# Computed Effects of Mutations in a Nanobody Against a Tail Assembly Chaperone-Like Protein

The target is a tail assembly chaperone E/41/14-like protein from Rhizobiaceae; the sequence shown may be one domain of it.

Target sequence: MTTIKLSTPVEHSGVTYSEISFDDPTVGDLAAADLVKGETHQMLAVLSSMSGVPIPALKKIKAKEFAKFSKAIDLGNEPEPTTGE

Starting nanobody, the first incumbent: QVQLQESGGGLVEAGGSLRLSCLGSGLTSSIIFLGWFRQAPGKEREFVASIKRISGSTNYADSVKGRFTISRDNAKNTVYLQMSSLKPEDTAVYYCAGGNLFDIDVWGQGTQVTVSS

Modelled complex:
């Protein structure tokens, strides 16, 4: 379980998000990428599925903070190991 | 029409437990998660917990992790929030909600939870 605190809270549909919490992605979370087009929206769809936070709220997060979320997805969907190959 | 009805709120001492229920009716296939949100007086509404309708996967706000458990009974179209180790800062109106990746489409009317010290 990862929690990322937002230095600038975001608001959507009357809900204010000062943090985004999620577990490692499941295959079902990764499949959420199929519902949208574009690399960034696909990442947002996966994050939305992992966290329960709608994509419009995630889109309001400052770009500087977005790197934290890319790392969280990477942790749950690690690249293939390059050991010995 | 999609409707959500909460119940189970009340007054409880710190350290106590409460179980909230959320009865859903008319839920469409576009609703992929059901969840709980809360709003304390003078504060903004915040996420508490969610559960995916098909997979049953759960997610929790950091402040309630280990103390609250969201669950469901699909036969009764009901979602539960089991709250344990309650603290005064958990005092709020608790809302059941349903949505998808793109929006929160439906809200319940809310049920008051008051935790005394």
């Amino acid at each position: 379980m990862t929690t990322i605190k937002l230095s600038t809270p975001v608001e959507h549909s009357g809900v204010t998000y000062s943090e985004i919490s999620f577990d490692d992605p499941t295959v079902g979370d990764l499949a959420a990428a199929d519902l949208v087009k574009g690399e960034t929206h696909q990442m947002l769809a996966v994050l939305s599925s992992m966290s329960g936070v709608p994509i419009p709220a995630l889109k309001k997060i400052k770009a500087k903070e977005f790197a934290k979320f890319s790392k969280a997805i990477d942790l749950g969907n690690e690249p293939e190991p390059t050991t010995g190959e | 029409q999609v409707q959500l009805q909460e119940s189970g709120g009340g007054l409880v001492e710190a350290g106590g437990s409460l179980r909230l229920s959320c009865l859903g009716s008319g839920l469409t296939s576009s609703i992929i998660f059901l969840g709980w949100f809360r709003q304390a007086p003078g504060k903004e509404r915040e996420f508490v917990a969610s559960i995916k309708r098909i997979s049953g996967s759960t997610n929790y706000a950091d402040s309630v992790k280990g103390r609250f458990t969201i669950s469901r009974d699909n036969a009764k179209n009901t979602v539960y929030l089991q709250m344990s180790s309650l603290k005064p800062e958990d005092t709020a109106v608790y809302y059941c909600a349903g949505g998808n990746l793109f929006d929160i489409d439906v809200w319940g009317q809310g049920t008051q939870v008051t935790v005394s010290s």

All structures and outcomes reported here were computed by a model, not measured in an assay, and whether any of these designs really binds is unknown. Residues are numbered sequentially along each chain shown, not by an antibody scheme.

Round 1. For p.Leu101Pro, the model expected binding to fall sharply. In the incumbent, binder Leu101 in CDR3 packed against target Ser48 and Ser49, and its backbone hydrogen-bonded with the backbone of target Ile55. With Pro101, the model could not place the binder reliably, so no new contacts can be described. Proline's rigid ring may suit this position poorly, since the loop there relies on a backbone hydrogen bond. Leu101 was retained.

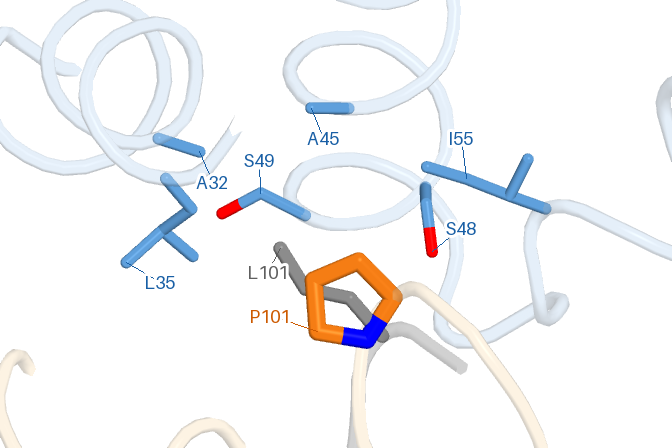
Close-up of p.Leu101Pro, with the old side chain in gray, the new one in orange and target residues Ala32, Leu35, Ala45, Ser48, Ser49 and Ile55 in blue. The close-ups each come from a single predicted structure, whose polar contacts are dashed; the discussion ignores those that don't recur across predictions.

Round 2. What happened to predicted binding with p.Asn59Trp was that it went up. Binder Asn59, in CDR2, hydrogen-bonded through its side chain to the backbone of target Ser21 and Met50 and packed on Ser51. Trp59 kept both hydrogen bonds in the model and extended the packing to target Ser21 and Met50. The larger aromatic surface probably helped, although packing by binder Lys52 on target Ser49 and by binder Lys65 on target Met1 was lost. The Trp59 design became the incumbent.

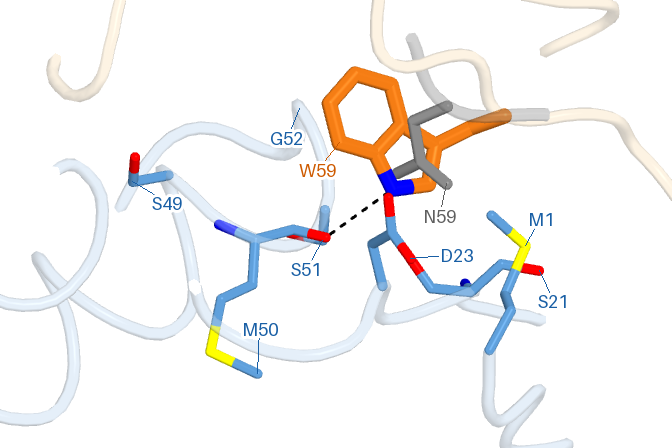
Close-up of p.Asn59Trp with target residues Met1, Ser21, Asp23, Ser49, Met50, Ser51 and Gly52.

Round 3. The p.Leu101Ile variant's predicted affinity for the target increased. In the new incumbent, Leu101 touched target Ser48 and Ser49, and its backbone bonded to Ser48 and Ile55. Ile101 gave up the hydrogen bond to Ser48 but kept the one with Ile55, and its side chain also reached target Leu35, Ala45 and Ile55. This broader contact with nonpolar residues may explain the gain, even though neighboring binder Phe102 no longer packed on Ile55. Ile101 was carried forward alongside Trp59.

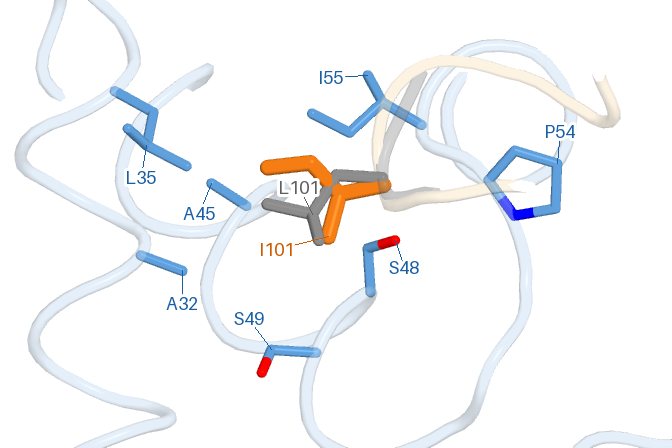
Close-up of p.Leu101Ile with target residues Ala32, Leu35, Ala45, Ser48, Ser49, Pro54 and Ile55.

Round 4. After p.Ile101Tyr, the binder was predicted to bind about as before. Tyr101 lost the incumbent's packing on target Ala45 and Ile55 but gained Ala32, while retaining Leu35, Ser48, Ser49 and the backbone bond with Ile55. Nearby, binder Phe102 regained target Ile55, and binder Phe33 lost Ser49. The large aromatic ring apparently exchanged one set of contacts for another of similar worth. The incumbent kept Ile101.

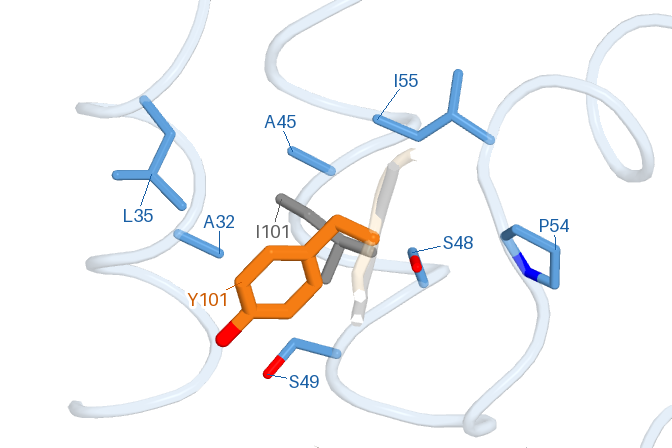
Close-up of p.Ile101Tyr with target residues Ala32, Leu35, Ala45, Ser48, Ser49, Pro54 and Ile55.

Round 5. For p.Phe102Asp, the model expected binding to fall sharply. Phe102, in CDR3, packed on target Val36 in the incumbent. Asp102 left Val36 and made only marginal contact with target Pro54 and Pro56, while binder Ile101 lost its packing on Ser49. A small, charged side chain is a likely mismatch for this nonpolar patch. Phe102 stayed.

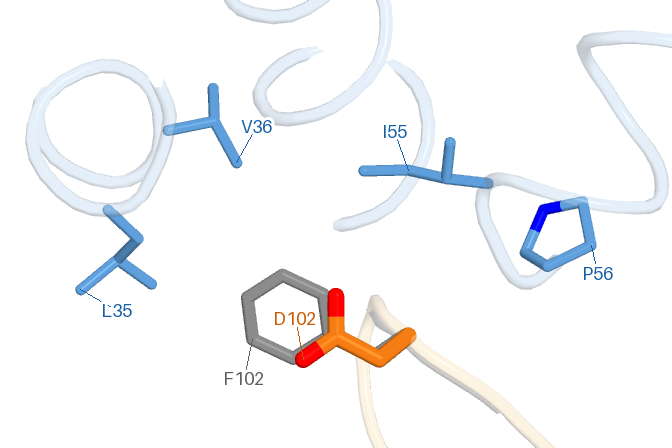
Close-up of p.Phe102Asp with target residues Leu35, Val36, Ile55 and Pro56.

Round 6. What happened to predicted binding with p.Phe33Leu was that it stayed put. Binder Phe33, in CDR1, packed on target Ser49 and Gly52; Leu33 kept only the Gly52 contact. The lost contact with Ser49 seems to have mattered little, which suggests that an aromatic ring is not essential here. The incumbent was left unchanged, with Phe33.

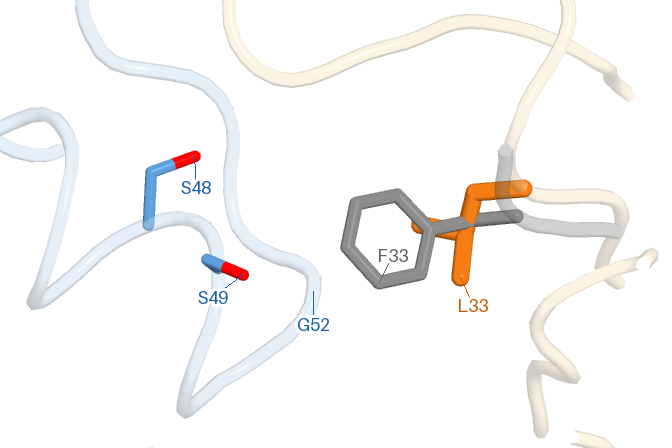
Close-up of p.Phe33Leu with target residues Ser48, Ser49 and Gly52.

Round 7. The p.Lys52Pro variant's predicted affinity for the target decreased sharply. Lys52, in CDR2, formed a salt bridge with target Asp29 and hydrogen bonds to both the backbone and side chain of target Ser49. Pro52 had none of these and only grazed target Ser51 and Gly52. The whole binder shifted in the model, with framework residues Glu44 and Arg45 losing their packing on target Thr16 and Val15. Loss of the positive charge opposite Asp29 is a probable cause. Lys52 remained in the incumbent.

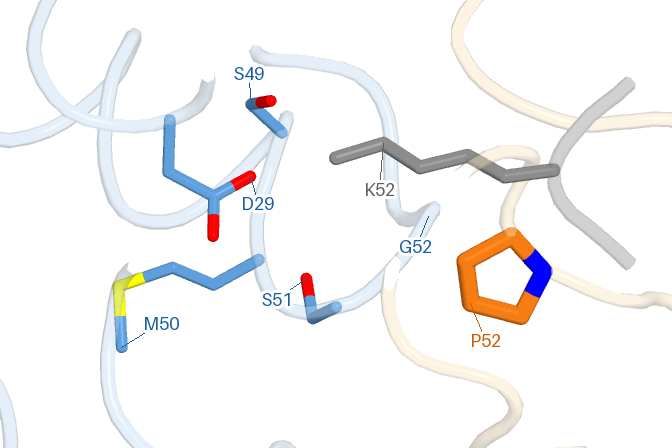
Close-up of p.Lys52Pro with target residues Asp29, Ser49, Met50, Ser51 and Gly52.

Round 8. After p.Ile101Gln, the binder was predicted to bind much more loosely. Gln101 preserved the incumbent's backbone bond with target Ile55 and packed on Ser48 and Ile55, but it lost Leu35, Ala45 and Ser49. Binder Phe102 gained a contact with Ile55, which evidently did not compensate. A polar side chain was probably a poor replacement beside the nonpolar residues that Ile101 had covered. Ile101 was retained.

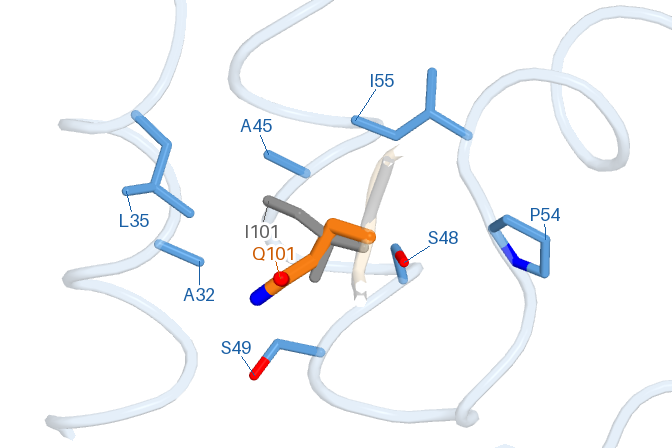
Close-up of p.Ile101Gln with target residues Ala32, Leu35, Ala45, Ser48, Ser49, Pro54 and Ile55.

Round 9. For p.Phe102Val, the model expected binding to fall sharply. Val102 lost the incumbent's packing on target Val36 and made only slight contact with Pro54, Ile55 and Pro56. Binder Glu44, in the framework, also stopped packing on target Thr16. Valine is nonpolar like phenylalanine but much smaller, so the position appears to need bulk as well as a greasy character. Phe102 stayed in the incumbent.

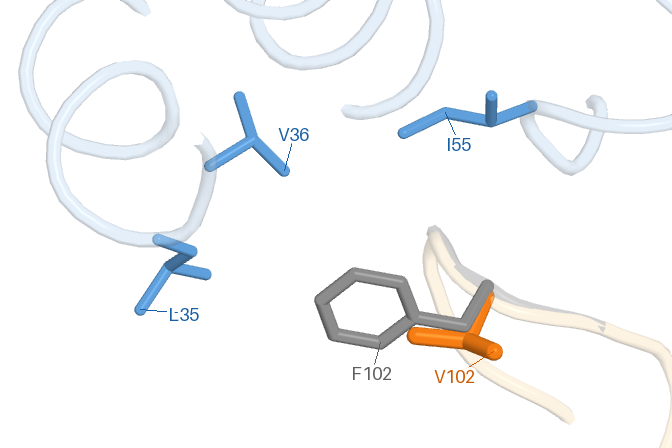
Close-up of p.Phe102Val with target residues Leu35, Val36 and Ile55.

Round 10. What happened to predicted binding with p.Phe102Pro was that it went down by a large margin. The model gave no trustworthy placement for this variant, so its contacts cannot be compared with the incumbent's packing on target Val36. Proline is smaller than phenylalanine and has no aromatic ring, which may be part of the problem. The incumbent again kept Phe102.

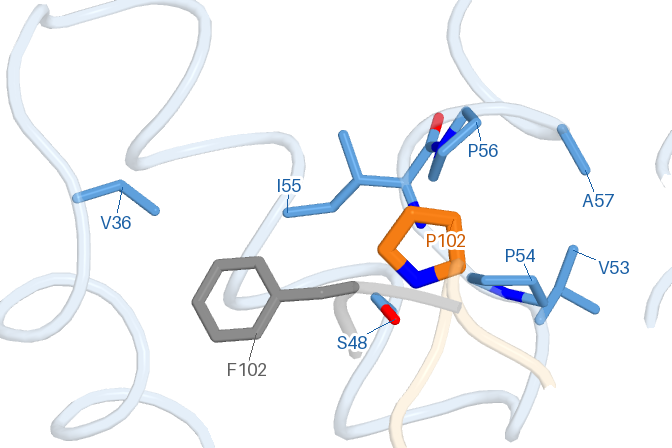
Close-up of p.Phe102Pro, with the variant laid onto the earlier design's pose and target residues Val36, Ser48, Val53, Pro54, Ile55, Pro56 and Ala57 drawn.

Round 11. The p.Lys52Thr variant's predicted affinity for the target decreased sharply. Thr52 lost the incumbent's salt bridge with target Asp29 and both hydrogen bonds to Ser49, packing instead on Ser51 and Gly52. The binder again shifted: Trp59 moved onto target Val15 and Tyr17, while Phe37 lost Val15. Threonine is polar but uncharged and shorter than lysine, so it probably could not replace the charge pairing. Lys52 was kept.

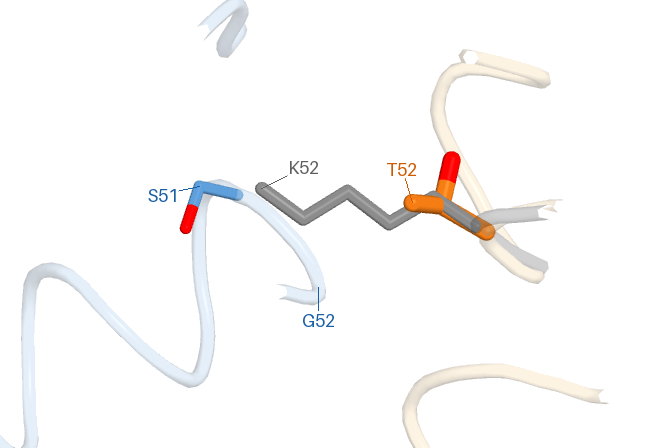
Close-up of p.Lys52Thr, with the old binder laid onto the new pose and target residues Ser51 and Gly52 drawn.

Round 12. After p.Ser57Ile, the binder was predicted to bind more loosely. Ser57, in CDR2, lay at the edge of the interface, with only faint contact to target Asp23, and Ile57 was much the same. Elsewhere, binder Trp59 gained packing on target Gly52 and Phe33 lost Ser49. These small changes do not clearly explain the decline. The incumbent retained Ser57.

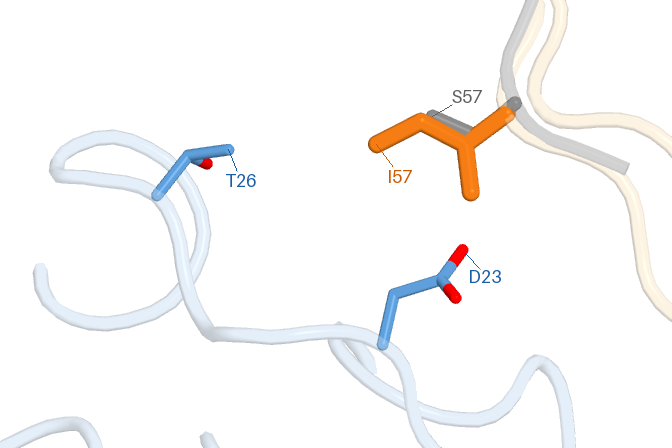
Close-up of p.Ser57Ile with target residues Asp23 and Thr26.

Round 13. For p.Gly99Trp, the model expected binding to rise. Gly99, in CDR3, had no steady contact with the target in the incumbent. Trp99 packed on target Pro54, and its side chain hydrogen-bonded to the backbone of Gly52. Binder Trp59 also gained packing on target Asp23, while Ile101 lost Leu35. A large aromatic side chain where there had been none probably added useful contact surface. Trp99 joined Trp59 and Ile101 in the new incumbent.

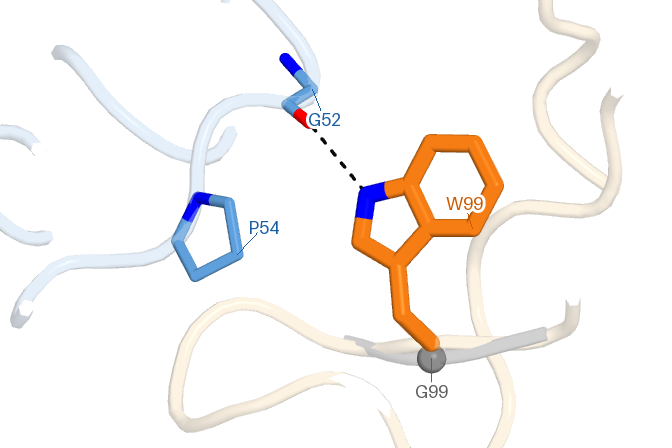
Close-up of p.Gly99Trp with target residues Gly52 and Pro54.

Round 14. What happened to predicted binding with p.Asp103Arg was that it stayed put. Asp103, in CDR3, hydrogen-bonded to target His12 and Ser13 in the incumbent. Arg103 lost both bonds and made only light contact with His12 and Pro54, while binder Ile104 gained packing on Ser13. Despite the reversal of charge, the original hydrogen bonds seem to have contributed little. Asp103 remained.

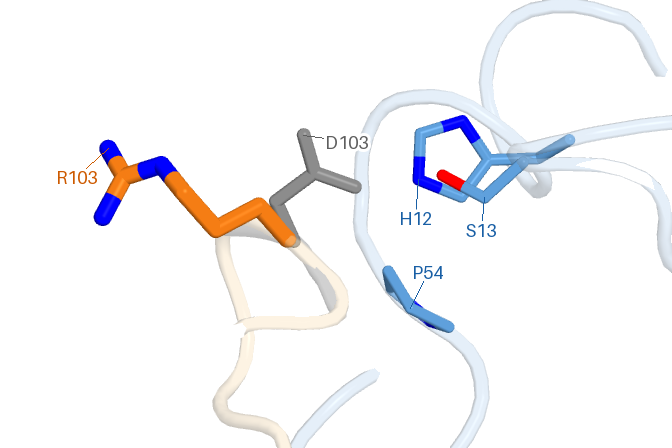
Close-up of p.Asp103Arg with target residues His12, Ser13 and Pro54.

Round 15. The p.Ile101Lys variant's predicted affinity for the target decreased sharply. Ile101 packed on target Ala45, Ser48, Ser49 and Ile55 in the incumbent and shared a backbone hydrogen bond with Ile55. No dependable binding arrangement emerged for Lys101, so its own contacts remain unknown. A positive charge is a plausible misfit next to Ala45 and Ile55. The incumbent kept Ile101.

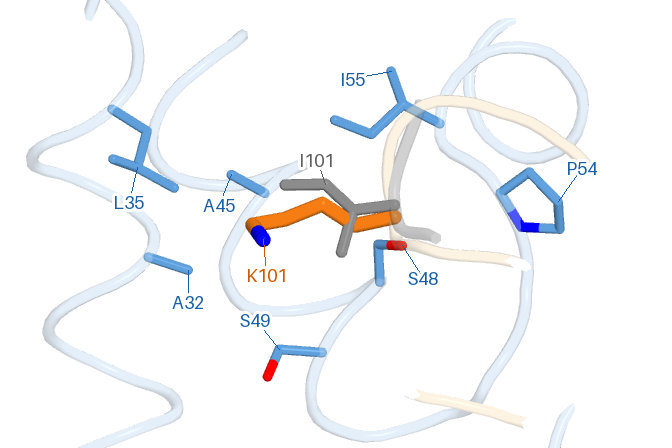
Close-up of p.Ile101Lys with target residues Ala32, Leu35, Ala45, Ser48, Ser49, Pro54 and Ile55.

Round 16. After p.Phe102Gln, the binder was predicted to bind more loosely. Phe102 now packed on both target Val36 and Ile55; Gln102 lost both and only skimmed Leu35, Pro54 and Pro56. Binder Trp99 also lost its packing on Pro54, although Ile101 regained Leu35. Glutamine's polarity and lack of an aromatic ring likely made it a weak substitute. Phe102 was retained.

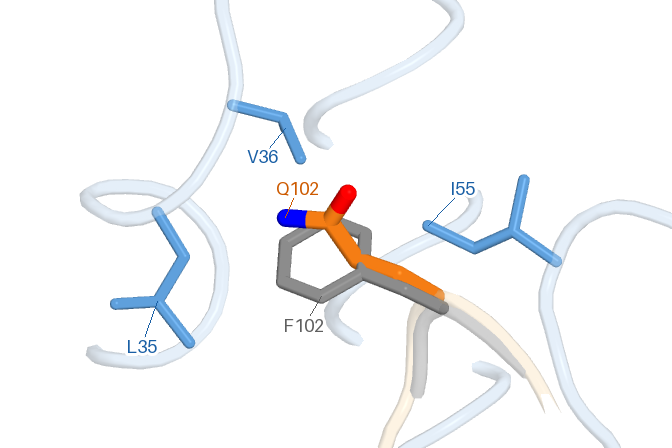
Close-up of p.Phe102Gln with target residues Leu35, Val36 and Ile55.

Round 17. For p.Trp99Thr, the model expected binding to fall. Thr99 still packed on target Pro54 but lost the incumbent's side-chain hydrogen bond to the backbone of Gly52. Binder Ile101 gained Leu35, without making up the difference. The smaller side chain and the missing hydrogen bond may both have contributed. Trp99 stayed in the incumbent.

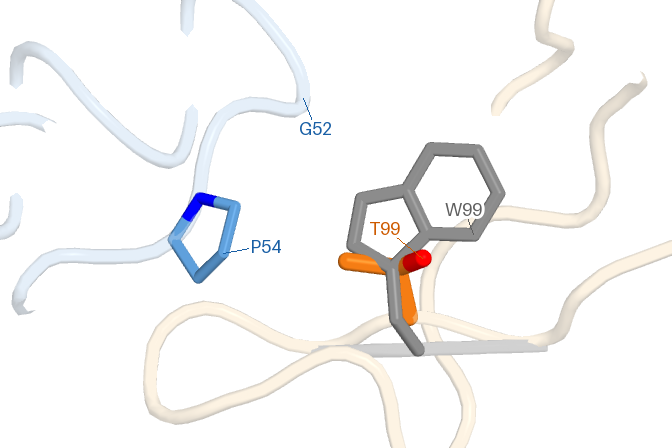
Close-up of p.Trp99Thr with target residues Gly52 and Pro54.

Round 18. What happened to predicted binding with p.Asp103Val was that it stayed put. Val103 lost the incumbent's hydrogen bonds to target His12 and Ser13 and made only faint contact with Pro54, while binder Trp59 gained packing on Met1. As with arginine, removing those bonds carried no clear predicted cost, suggesting a tolerant position. The incumbent was unchanged.

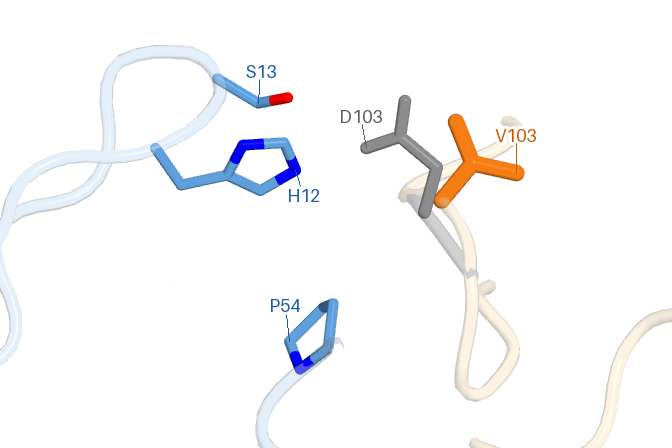
Close-up of p.Asp103Val with target residues His12, Ser13 and Pro54.

The overall best design was therefore the incumbent from round 13, carrying p.Asn59Trp + p.Leu101Ile + p.Gly99Trp. Its predicted binding was far better than that of the starting nanobody.

Final nanobody: QVQLQESGGGLVEAGGSLRLSCLGSGLTSSIIFLGWFRQAPGKEREFVASIKRISGSTWYADSVKGRFTISRDNAKNTVYLQMSSLKPEDTAVYYCAGWNIFDIDVWGQGTQVTVSS

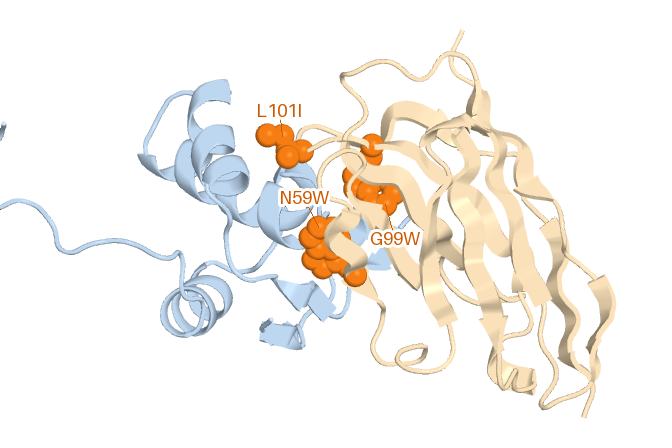
The whole final complex, with the target in pale blue, the binder in pale orange and the side chains that differ from the start shown as orange spheres.

For this target, the predictions favor a binder that combines a positive charge in CDR2 with broad nonpolar and aromatic contacts. Lys52 should be kept opposite target Asp29 and Ser49, since both uncharged replacements were predicted to be much worse. At position 59, tryptophan was favored over asparagine, pairing side-chain hydrogen bonds with wider packing around target Ser21 and Met50.

In CDR3, position 101 favored isoleucine, with tyrosine predicted to be equivalent; glutamine, lysine and proline are best avoided there. Position 102 favored phenylalanine against target Val36 and Ile55. Aspartate, glutamine, proline and even valine were all predicted to be worse, so nonpolar character alone did not suffice. At position 99, tryptophan against target Gly52 and Pro54 was favored over both glycine and threonine.

Positions 33 and 103 looked more forgiving, though only leucine was tried at the first, and only arginine and valine at the second. Ser57 is best left alone, as isoleucine was predicted to weaken binding for reasons the contacts do not reveal. The framework contacts with target Val15 and Thr16 recur in the final model, but no mutation tested them directly, so their importance remains open.